Minibinder variants against a PadR-family transcription regulator

The binder covers a mixed surface on its target, a bacterial protein containing a transcription regulator PadR N-terminal domain. Target helices present tyrosine, methionine and proline side chains, a strand adds another tyrosine, and a nearby loop carries positively charged arginines and a lysine.

Target sequence: MMADDHLEKELPLTETHFLVMLTMVQPNHGYNVMQEVEAMTQGRIVFGPGTLYGAINNLSKKGWIEMVEQDSFNRRKIYQTTPIGRKLLDLELDRMSRLIAASQNYLEKGE

Starting binder, 91 residues: SKPLTAAERAELRAGLMAIIREAIGQHTERESIPLRRILRIFEGAPAEEFSDEALADLGYGAIDVAKRLRNTRAVQRLEDLLDRHFGPPSQ

Predicted starting complex, target first:
Amino acid sequence: MMADDHLEKELPLTETHFLVMLTMVQPNHGYNVMQEVEAMTQGRIVFGPGTLYGAINNLSKKGWIEMVEQDSFNRRKIYQTTPIGRKLLDLELDRMSRLIAASQNYLEKGE
Amino acid sequence: SKPLTAAERAELRAGLMAIIREAIGQHTERESIPLRRILRIFEGAPAEEFSDEALADLGYGAIDVAKRLRNTRAVQRLEDLLDRHFGPPSQ
Repeated sequence: MMADDHLEKELPLTETHFLVMLTMVQPNHGYNVMQEVEAMTQGRIVFGPGTLYGAINNLSKKGWIEMVEQDSFNRRKIYQTTPIGRKLLDLELDRMSRLIAASQNYLEKGE
Repeated sequence: SKPLTAAERAELRAGLMAIIREAIGQHTERESIPLRRILRIFEGAPAEEFSDEALADLGYGAIDVAKRLRNTRAVQRLEDLLDRHFGPPSQ
């Protein structure tokens, strides 16, 4: 069992890392991640190839995603968020939920 | 399989773009939206940002679209180009 306080030191996740890890909770490849992120954000976020494949490499090195299926000749690599990466997503969602709740009380006074 | 050289990546990138541009011209504006999105990714970044993995992903993405459009010529040209650079897929 991984201790949560060690993982909490990795927060906040960048928006790029969060979105890549989120879209790879089920097995996925980079081009589909590009399409899903653009659709999910209604066009606000369009990954370039350098940003996306750089994030995939970084997250893979950290052990937060891993290659789970491989065609021969590296044609399409399929990745999935690891159990550690999934825990980080849960912690990040919790962090954001607490910020949303706190901000609502503050902003209600300023309306 | 062995990594492509920079010259080979540039050749593959240019070939993918050329086939996609031709395919776009063979379909209605609405039908070609997914191909135009792929082309925009290629045009929106310098050639150096396209790794072997990025080129394979985008090339196979274009094949998927061409298959849905029933554009068998585009499918064959894209497959031949990818096979020439990466070799045929494993069984």

In the starting complex, binder helix 3 runs past target Y31 and Y53 and the loop residues R75 and R76. Helix 2 meets target Y31 and M34, the loop after it covers target P49 and G50, and helix 4 and the tail reach target R75. All structures and effects on binding here are computed predictions, not measurements. Each round makes a replacement in the binder and compares it with the reference, the best design so far.

Round 1. Y60→E against the target: predicted favorable. The tyrosine on helix 3 hydrogen-bonds to target R75 and lies against both R75 and R76. Glutamate forms a salt bridge with R75 and stays against R76, while binder I41 gains contact with target Y31. A slender, flexible polar side chain seems to suit these arginines better than a ring. E60 is carried forward.

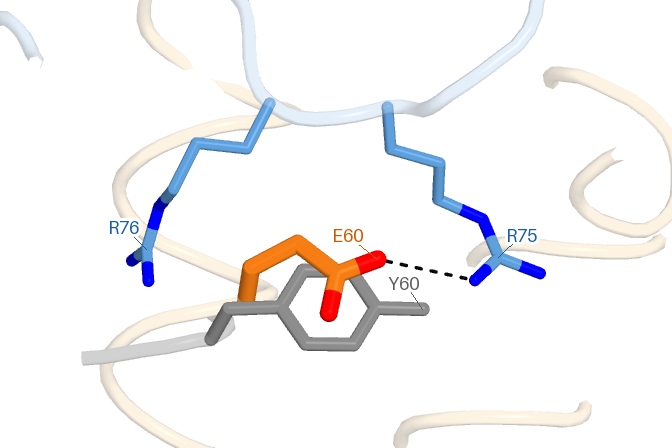
Y60→E beside target R75 and R76, with the old side chain in gray, the new one in orange and target residues in blue. Each close-up shows one of several predicted models, with close polar atoms joined by dashes; a bond that most other predictions lack is treated as absent in the text.

Round 2. Affinity annotation (E60→D): a predicted decline from the reference. Aspartate keeps the salt bridge to target R75 and hydrogen-bonds to the backbone of R75 and R76, but gives up the packing against R76. The charge is unchanged, so the likely cost is the shorter reach of a side chain with one methylene fewer. E60 stays.

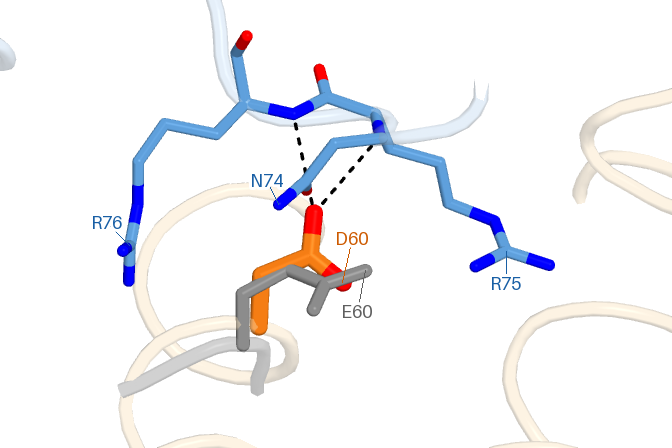
E60→D with target N74, R75 and R76.

Round 3. Our model suggests that D57→T greatly hinders recognition of the target. From helix 3, the aspartate hydrogen-bonds to target H29 and Y53 and to the backbone of G30 and Y31, and forms a salt bridge with R76. Threonine still touches Y31 and R76, but of those polar links it keeps only the bond to Y53. Binder E49 also loses target G50. A hydroxyl on a branched side chain apparently cannot serve the network that the carboxylate holds together.

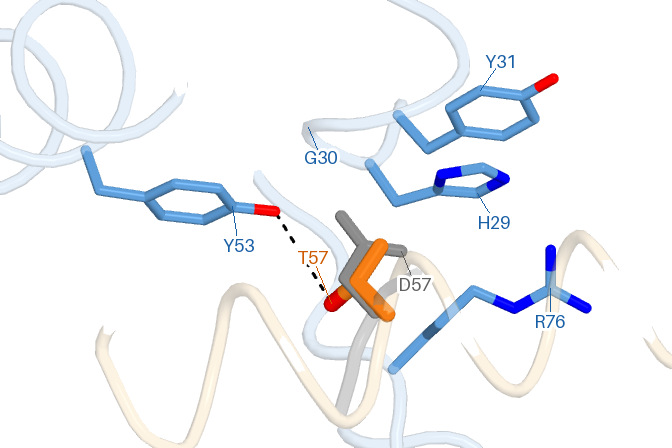
D57→T among target H29, G30, Y31, Y53 and R76.

Round 4. G87→W against the target: essentially no predicted effect. Glycine in the binder's tail only grazes target R75, whereas tryptophan rests against it. Binder E79 gains a salt bridge to R75 and D57 gains packing with target R76, but binder P89 loses its contact with R75. These exchanges may cancel out, and G87 is retained.

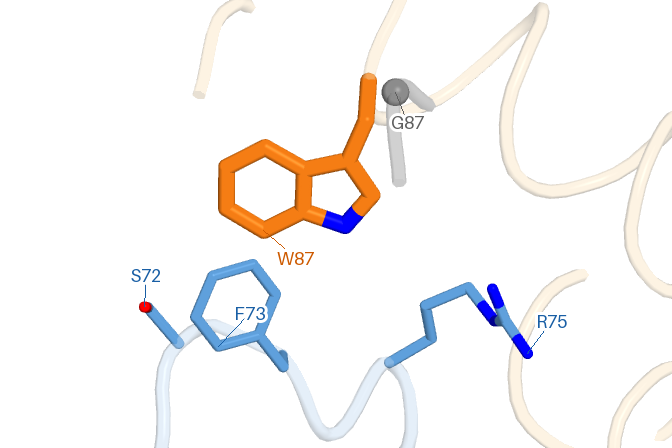
G87→W near target S72, F73 and R75.

Round 5. Affinity annotation (D57→L): a steep predicted decline from the reference. The variant cannot be placed reliably on the target, so there are no new contacts to read. Leucine resembles aspartate in shape, but its side chain offers neither hydrogen bonds nor charge, which suggests that filling this polar site is not enough.

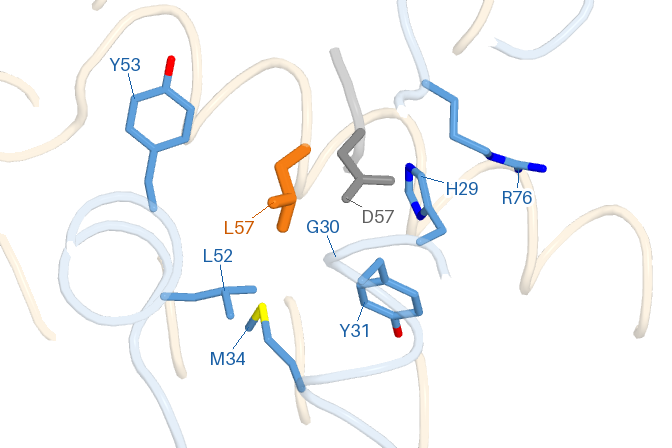
D57→L with target residues including H29, G30, Y31, Y53 and R76.

Round 6. Our model suggests that G87→Q leaves recognition of the target about the same. Glutamine finds no lasting partner where glycine skims target R75, and binder P89 again comes away from that arginine. With a large aromatic and a polar side chain both tolerated, this tail position appears to contribute little. The reference is unchanged.

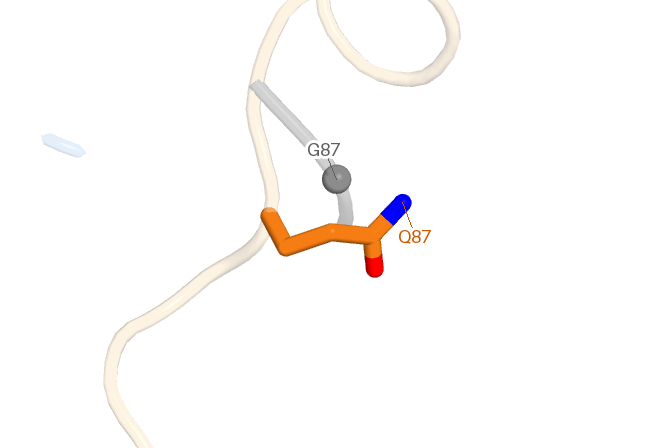
G87→Q, with no target residue close enough to be drawn.

Round 7. A54→E against the target: predicted strongly unfavorable. The alanine on helix 3 sits against target Y53. Glutamate keeps that contact, reaches target P49 and hydrogen-bonds to the backbone of G50. However, binder I41 loses target Y31 and M34, and binder E49 loses G50. A charge in this largely nonpolar patch is probably costly to strip of water and may unsettle the neighboring packing.

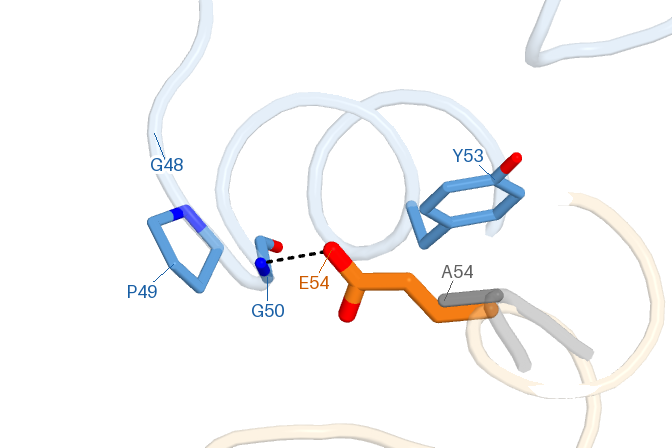
A54→E beside target G48, P49, G50 and Y53.

Round 8. Affinity annotation (F86→A): no appreciable predicted departure from the reference. The phenylalanine on helix 4 leans on target R75, while alanine makes no persistent contact. Binder E79 picks up a salt bridge to the same arginine. Either the ring adds little or the new ion pair compensates for it. F86 stays.

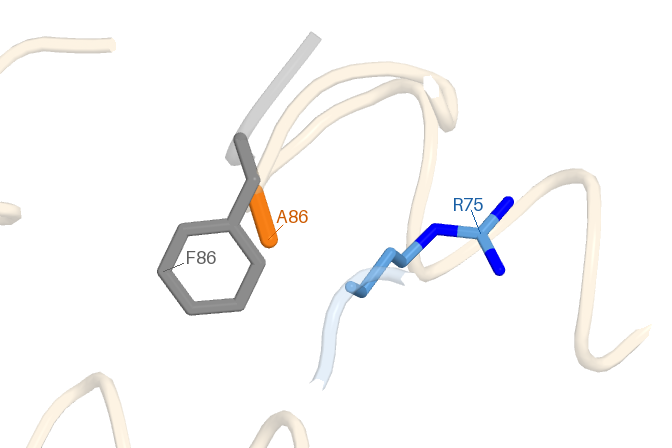
F86→A next to target R75.

Round 9. Our model suggests that D57→F severely hinders recognition of the target. As with leucine, no dependable bound arrangement emerges. The phenyl ring cannot reproduce the aspartate's hydrogen bonds to target H29, Y53 and the G30–Y31 backbone, or its pairing with R76. Extra bulk may add to the problem, although the leucine result suggests that losing polarity is damaging enough.

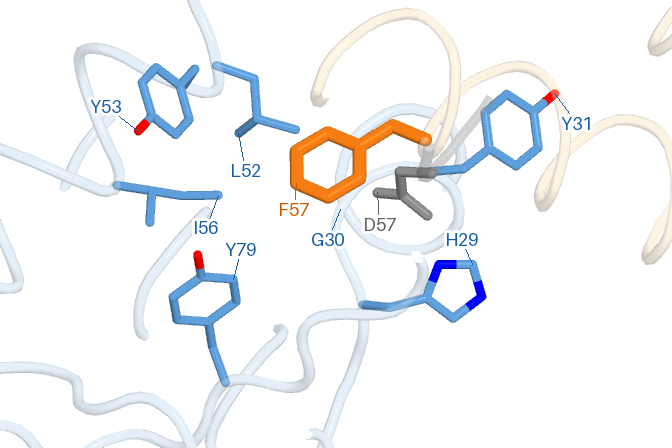
D57→F with target residues including H29, Y31, Y53, I56 and Y79.

Round 10. A54→F against the target: predicted roughly neutral. Alanine touches only target Y53, and phenylalanine extends that contact to Y31, M34 and P49. Nearby, binder D57 trades packing with target Y53 for packing with H29. The site evidently has room for a ring, which points to charge or polarity as the trouble with glutamate. The broader contact brings no net gain, and A54 is kept.

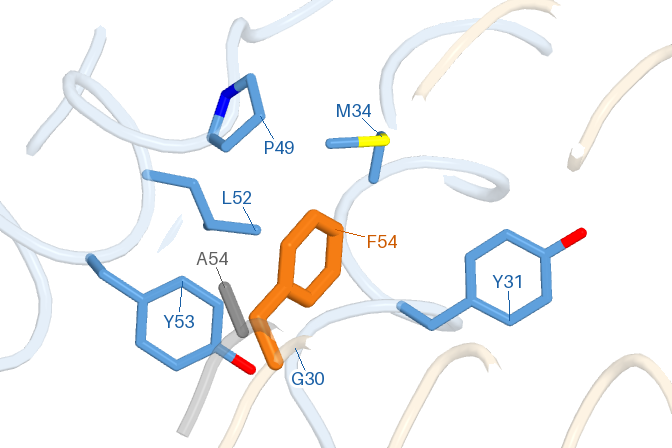
A54→F among target residues including Y31, M34, P49 and Y53.

Round 11. Affinity annotation (E60→W): predicted to fall below the reference. Tryptophan lies against target N74 and R76 and hydrogen-bonds to the N74 backbone, but no longer engages R75 as glutamate does. Both aromatics tried here trail glutamate, consistent with a rigid ring fitting this arginine pair less well than a flexible chain.

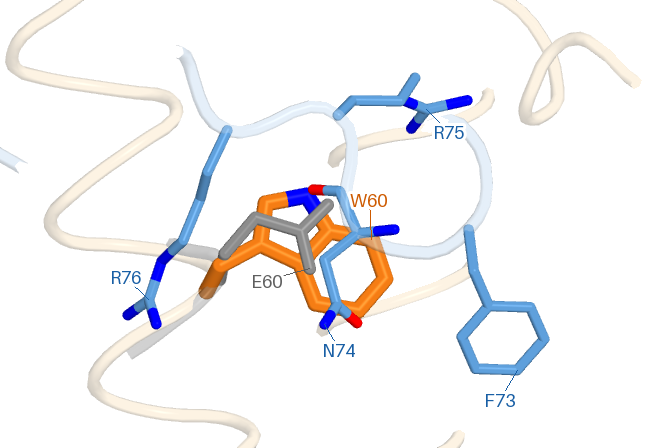
E60→W alongside target F73, N74, R75 and R76.

Round 12. Our model suggests that S90→G has little bearing on recognition of the target. Serine near the binder's C-terminus has no stable partner, and glycine forms a backbone-to-backbone hydrogen bond with target S72. Such a bond at a chain end may barely repay the cost of displacing water and ordering the tail. S90 remains.

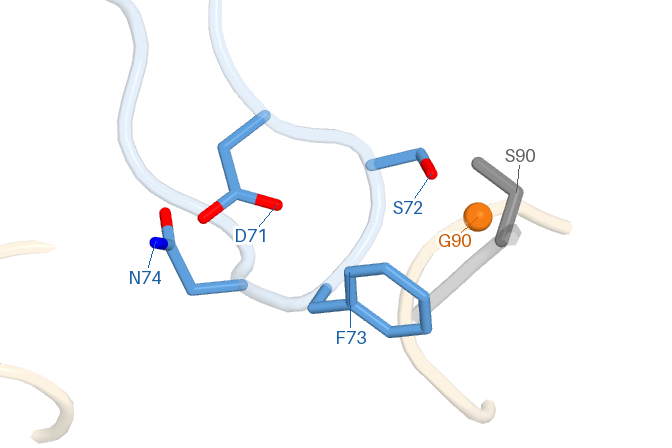
S90→G near target D71, S72, F73 and N74.

Round 13. P34→I against the target: predicted unfavorable. At this helix 2 position, proline and isoleucine both make only glancing contact with target Y31, and binder R37 gains a hydrogen bond to target Q35. The contacts do not explain the decline. Proline may help set the local backbone shape, and it is retained.

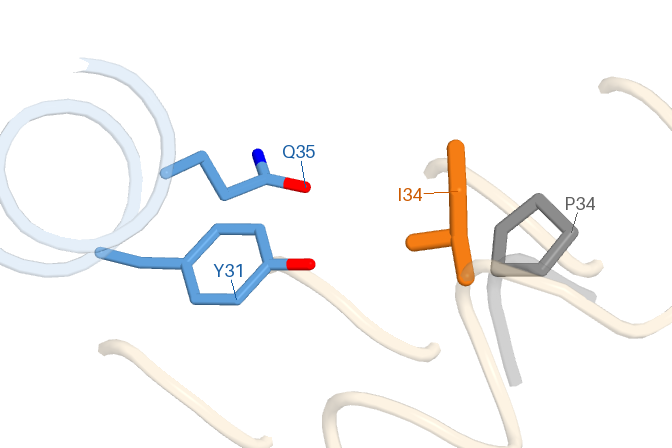
P34→I with target Y31 and Q35.

Round 14. Affinity annotation (D57→S): a computed decline from the reference. Serine preserves the hydrogen bonds to target Y53 and the Y31 backbone but loses the links to H29, G30 and R76. Binder I41 also slips off target Y31. The penalty is milder than for threonine, leucine or phenylalanine, plausibly because a small, unbranched polar residue can do part of the aspartate's job.

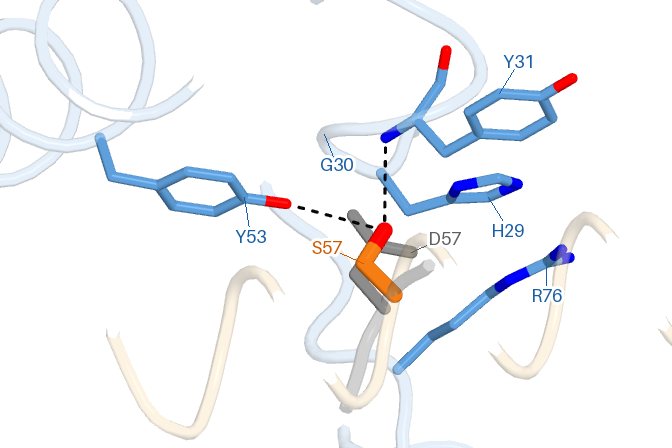
D57→S among target H29, G30, Y31, Y53 and R76.

Round 15. Our model suggests that G61→S enhances recognition of the target. Glycine, one helical turn beyond binder D57, scarcely reaches target Y31 and R76. Serine settles against Y31 and hydrogen-bonds to R76, and binder D57 gains packing with target G30. The short polar side chain seems to fill a small gap without crowding its neighbors. S61 joins E60 in the new reference.

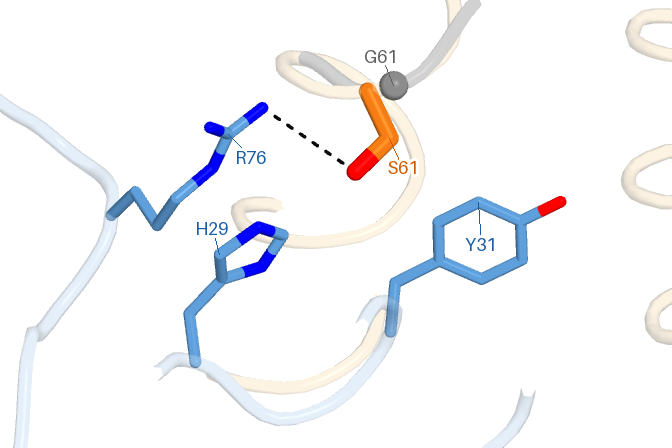
G61→S beside target H29, Y31 and R76.

Round 16. S90→D against the target: no clear predicted effect. In the current reference, serine brushes target S72, and aspartate is just as loosely placed near target D71 and S72. The added charge finds no firm partner, in keeping with a tail position at the fringe of the interface. The replacement is not carried forward.

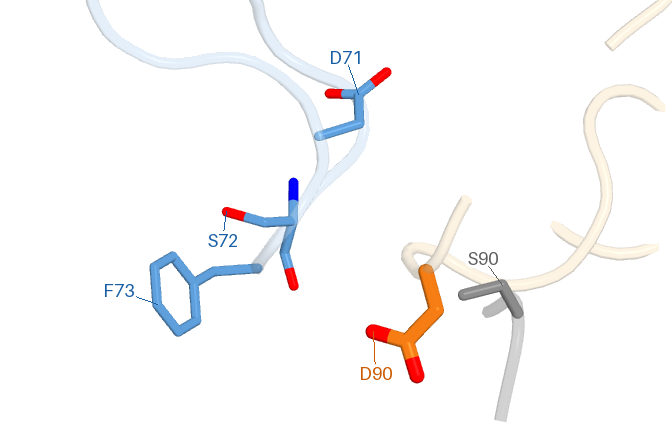
S90→D near target D71, S72 and F73.

Round 17. Affinity annotation (P89→Y): predicted about level with the reference. The tail proline now rests on target F73, whereas tyrosine holds no consistent contact with the target. Losing that packing costs nothing evident, which again suggests that the tail bears little of the load. P89 stays.

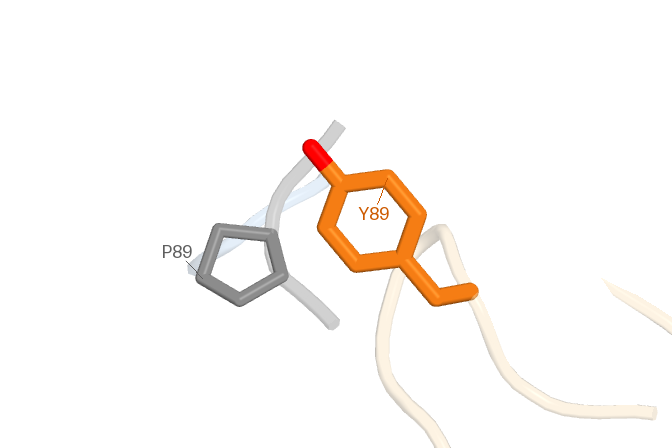
P89→Y, with the old binder laid onto the new pose and no target residue close enough to be drawn.

Round 18. Our model suggests that S61→W sharply hinders recognition of the target. Tryptophan still meets target Y31 and reaches Q35, but the serine's hydrogen bond to R76 is gone. Although binder D64 gains a hydrogen bond to Y31, binder I38 and I41 both lose that ring, and D57 loses its bond to target H29. The indole is probably too large for the gap and displaces the contacts around it.

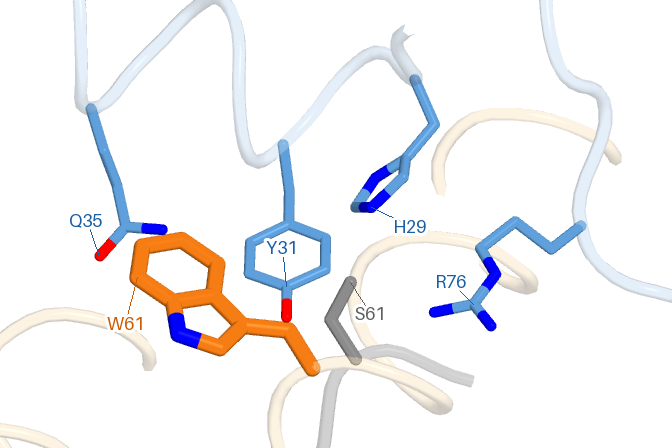
S61→W with target H29, Y31, Q35 and R76.

Round 19. E60→Q against the target: predicted to make little difference. Glutamine stays against target R76 but gives up the salt bridge and packing with R75, along with a backbone hydrogen bond to R76. Binder F86 also loses R75. Since glutamine matches glutamate in length, reach and shape may matter more here than charge, at least with S61 present. E60 is kept.

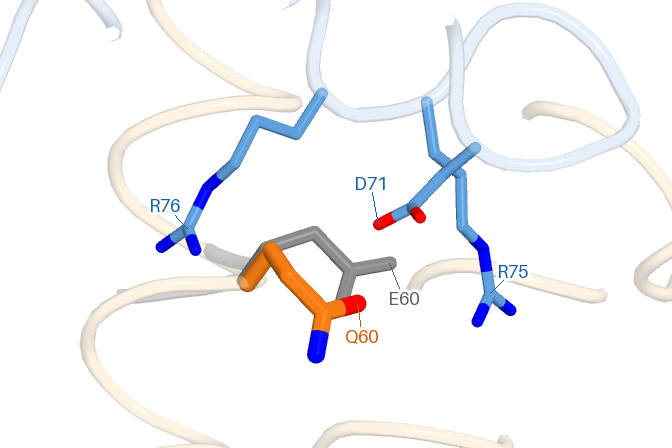
E60→Q beside target D71, R75 and R76.

The best design of the series is Y60→E/G61→S. It ranks far above the start in predicted binding, its interface is modelled with confidence, and each replacement improves on the reference in its own round.

Final binder: SKPLTAAERAELRAGLMAIIREAIGQHTERESIPLRRILRIFEGAPAEEFSDEALADLGESAIDVAKRLRNTRAVQRLEDLLDRHFGPPSQ

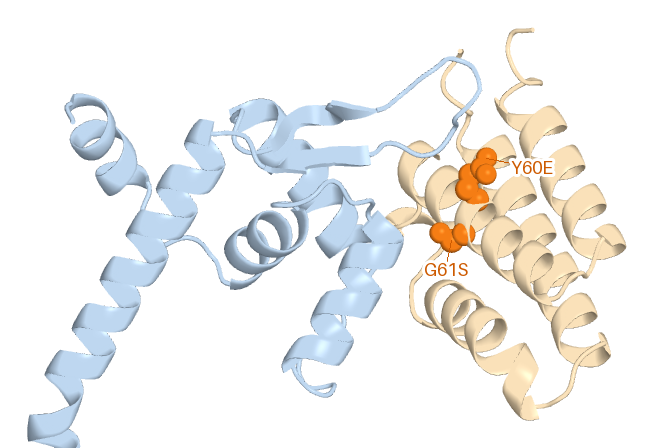
The whole final complex, with the target in pale blue, the binder in pale orange and the changed side chains, E60 and S61, as orange spheres.

The predictions favor an interface carried by binder helix 3 and centered on aspartate at 57, where it links target H29, Y53, R76 and the G30–Y31 backbone. Serine there is worse, and threonine, leucine and phenylalanine are far worse. Position 60 does best with a long, flexible polar side chain, glutamate or glutamine, lying against target R76, and less well with aspartate or an aromatic. Position 61 favors a small hydrogen-bonding residue, serine, between target Y31 and R76. Position 54 accepts a small or large nonpolar side chain against target Y53.

Around this core, the favored design keeps binder I38 and I41 against target Y31, though neither is varied directly, and prefers proline to isoleucine at binder position 34. Binder positions 86, 87, 89 and 90 are indifferent to the replacements tried. The main things to avoid are losing the carboxylate at 57, introducing one at 54 and adding a bulky ring at 61, even when the new side chain makes contacts of its own.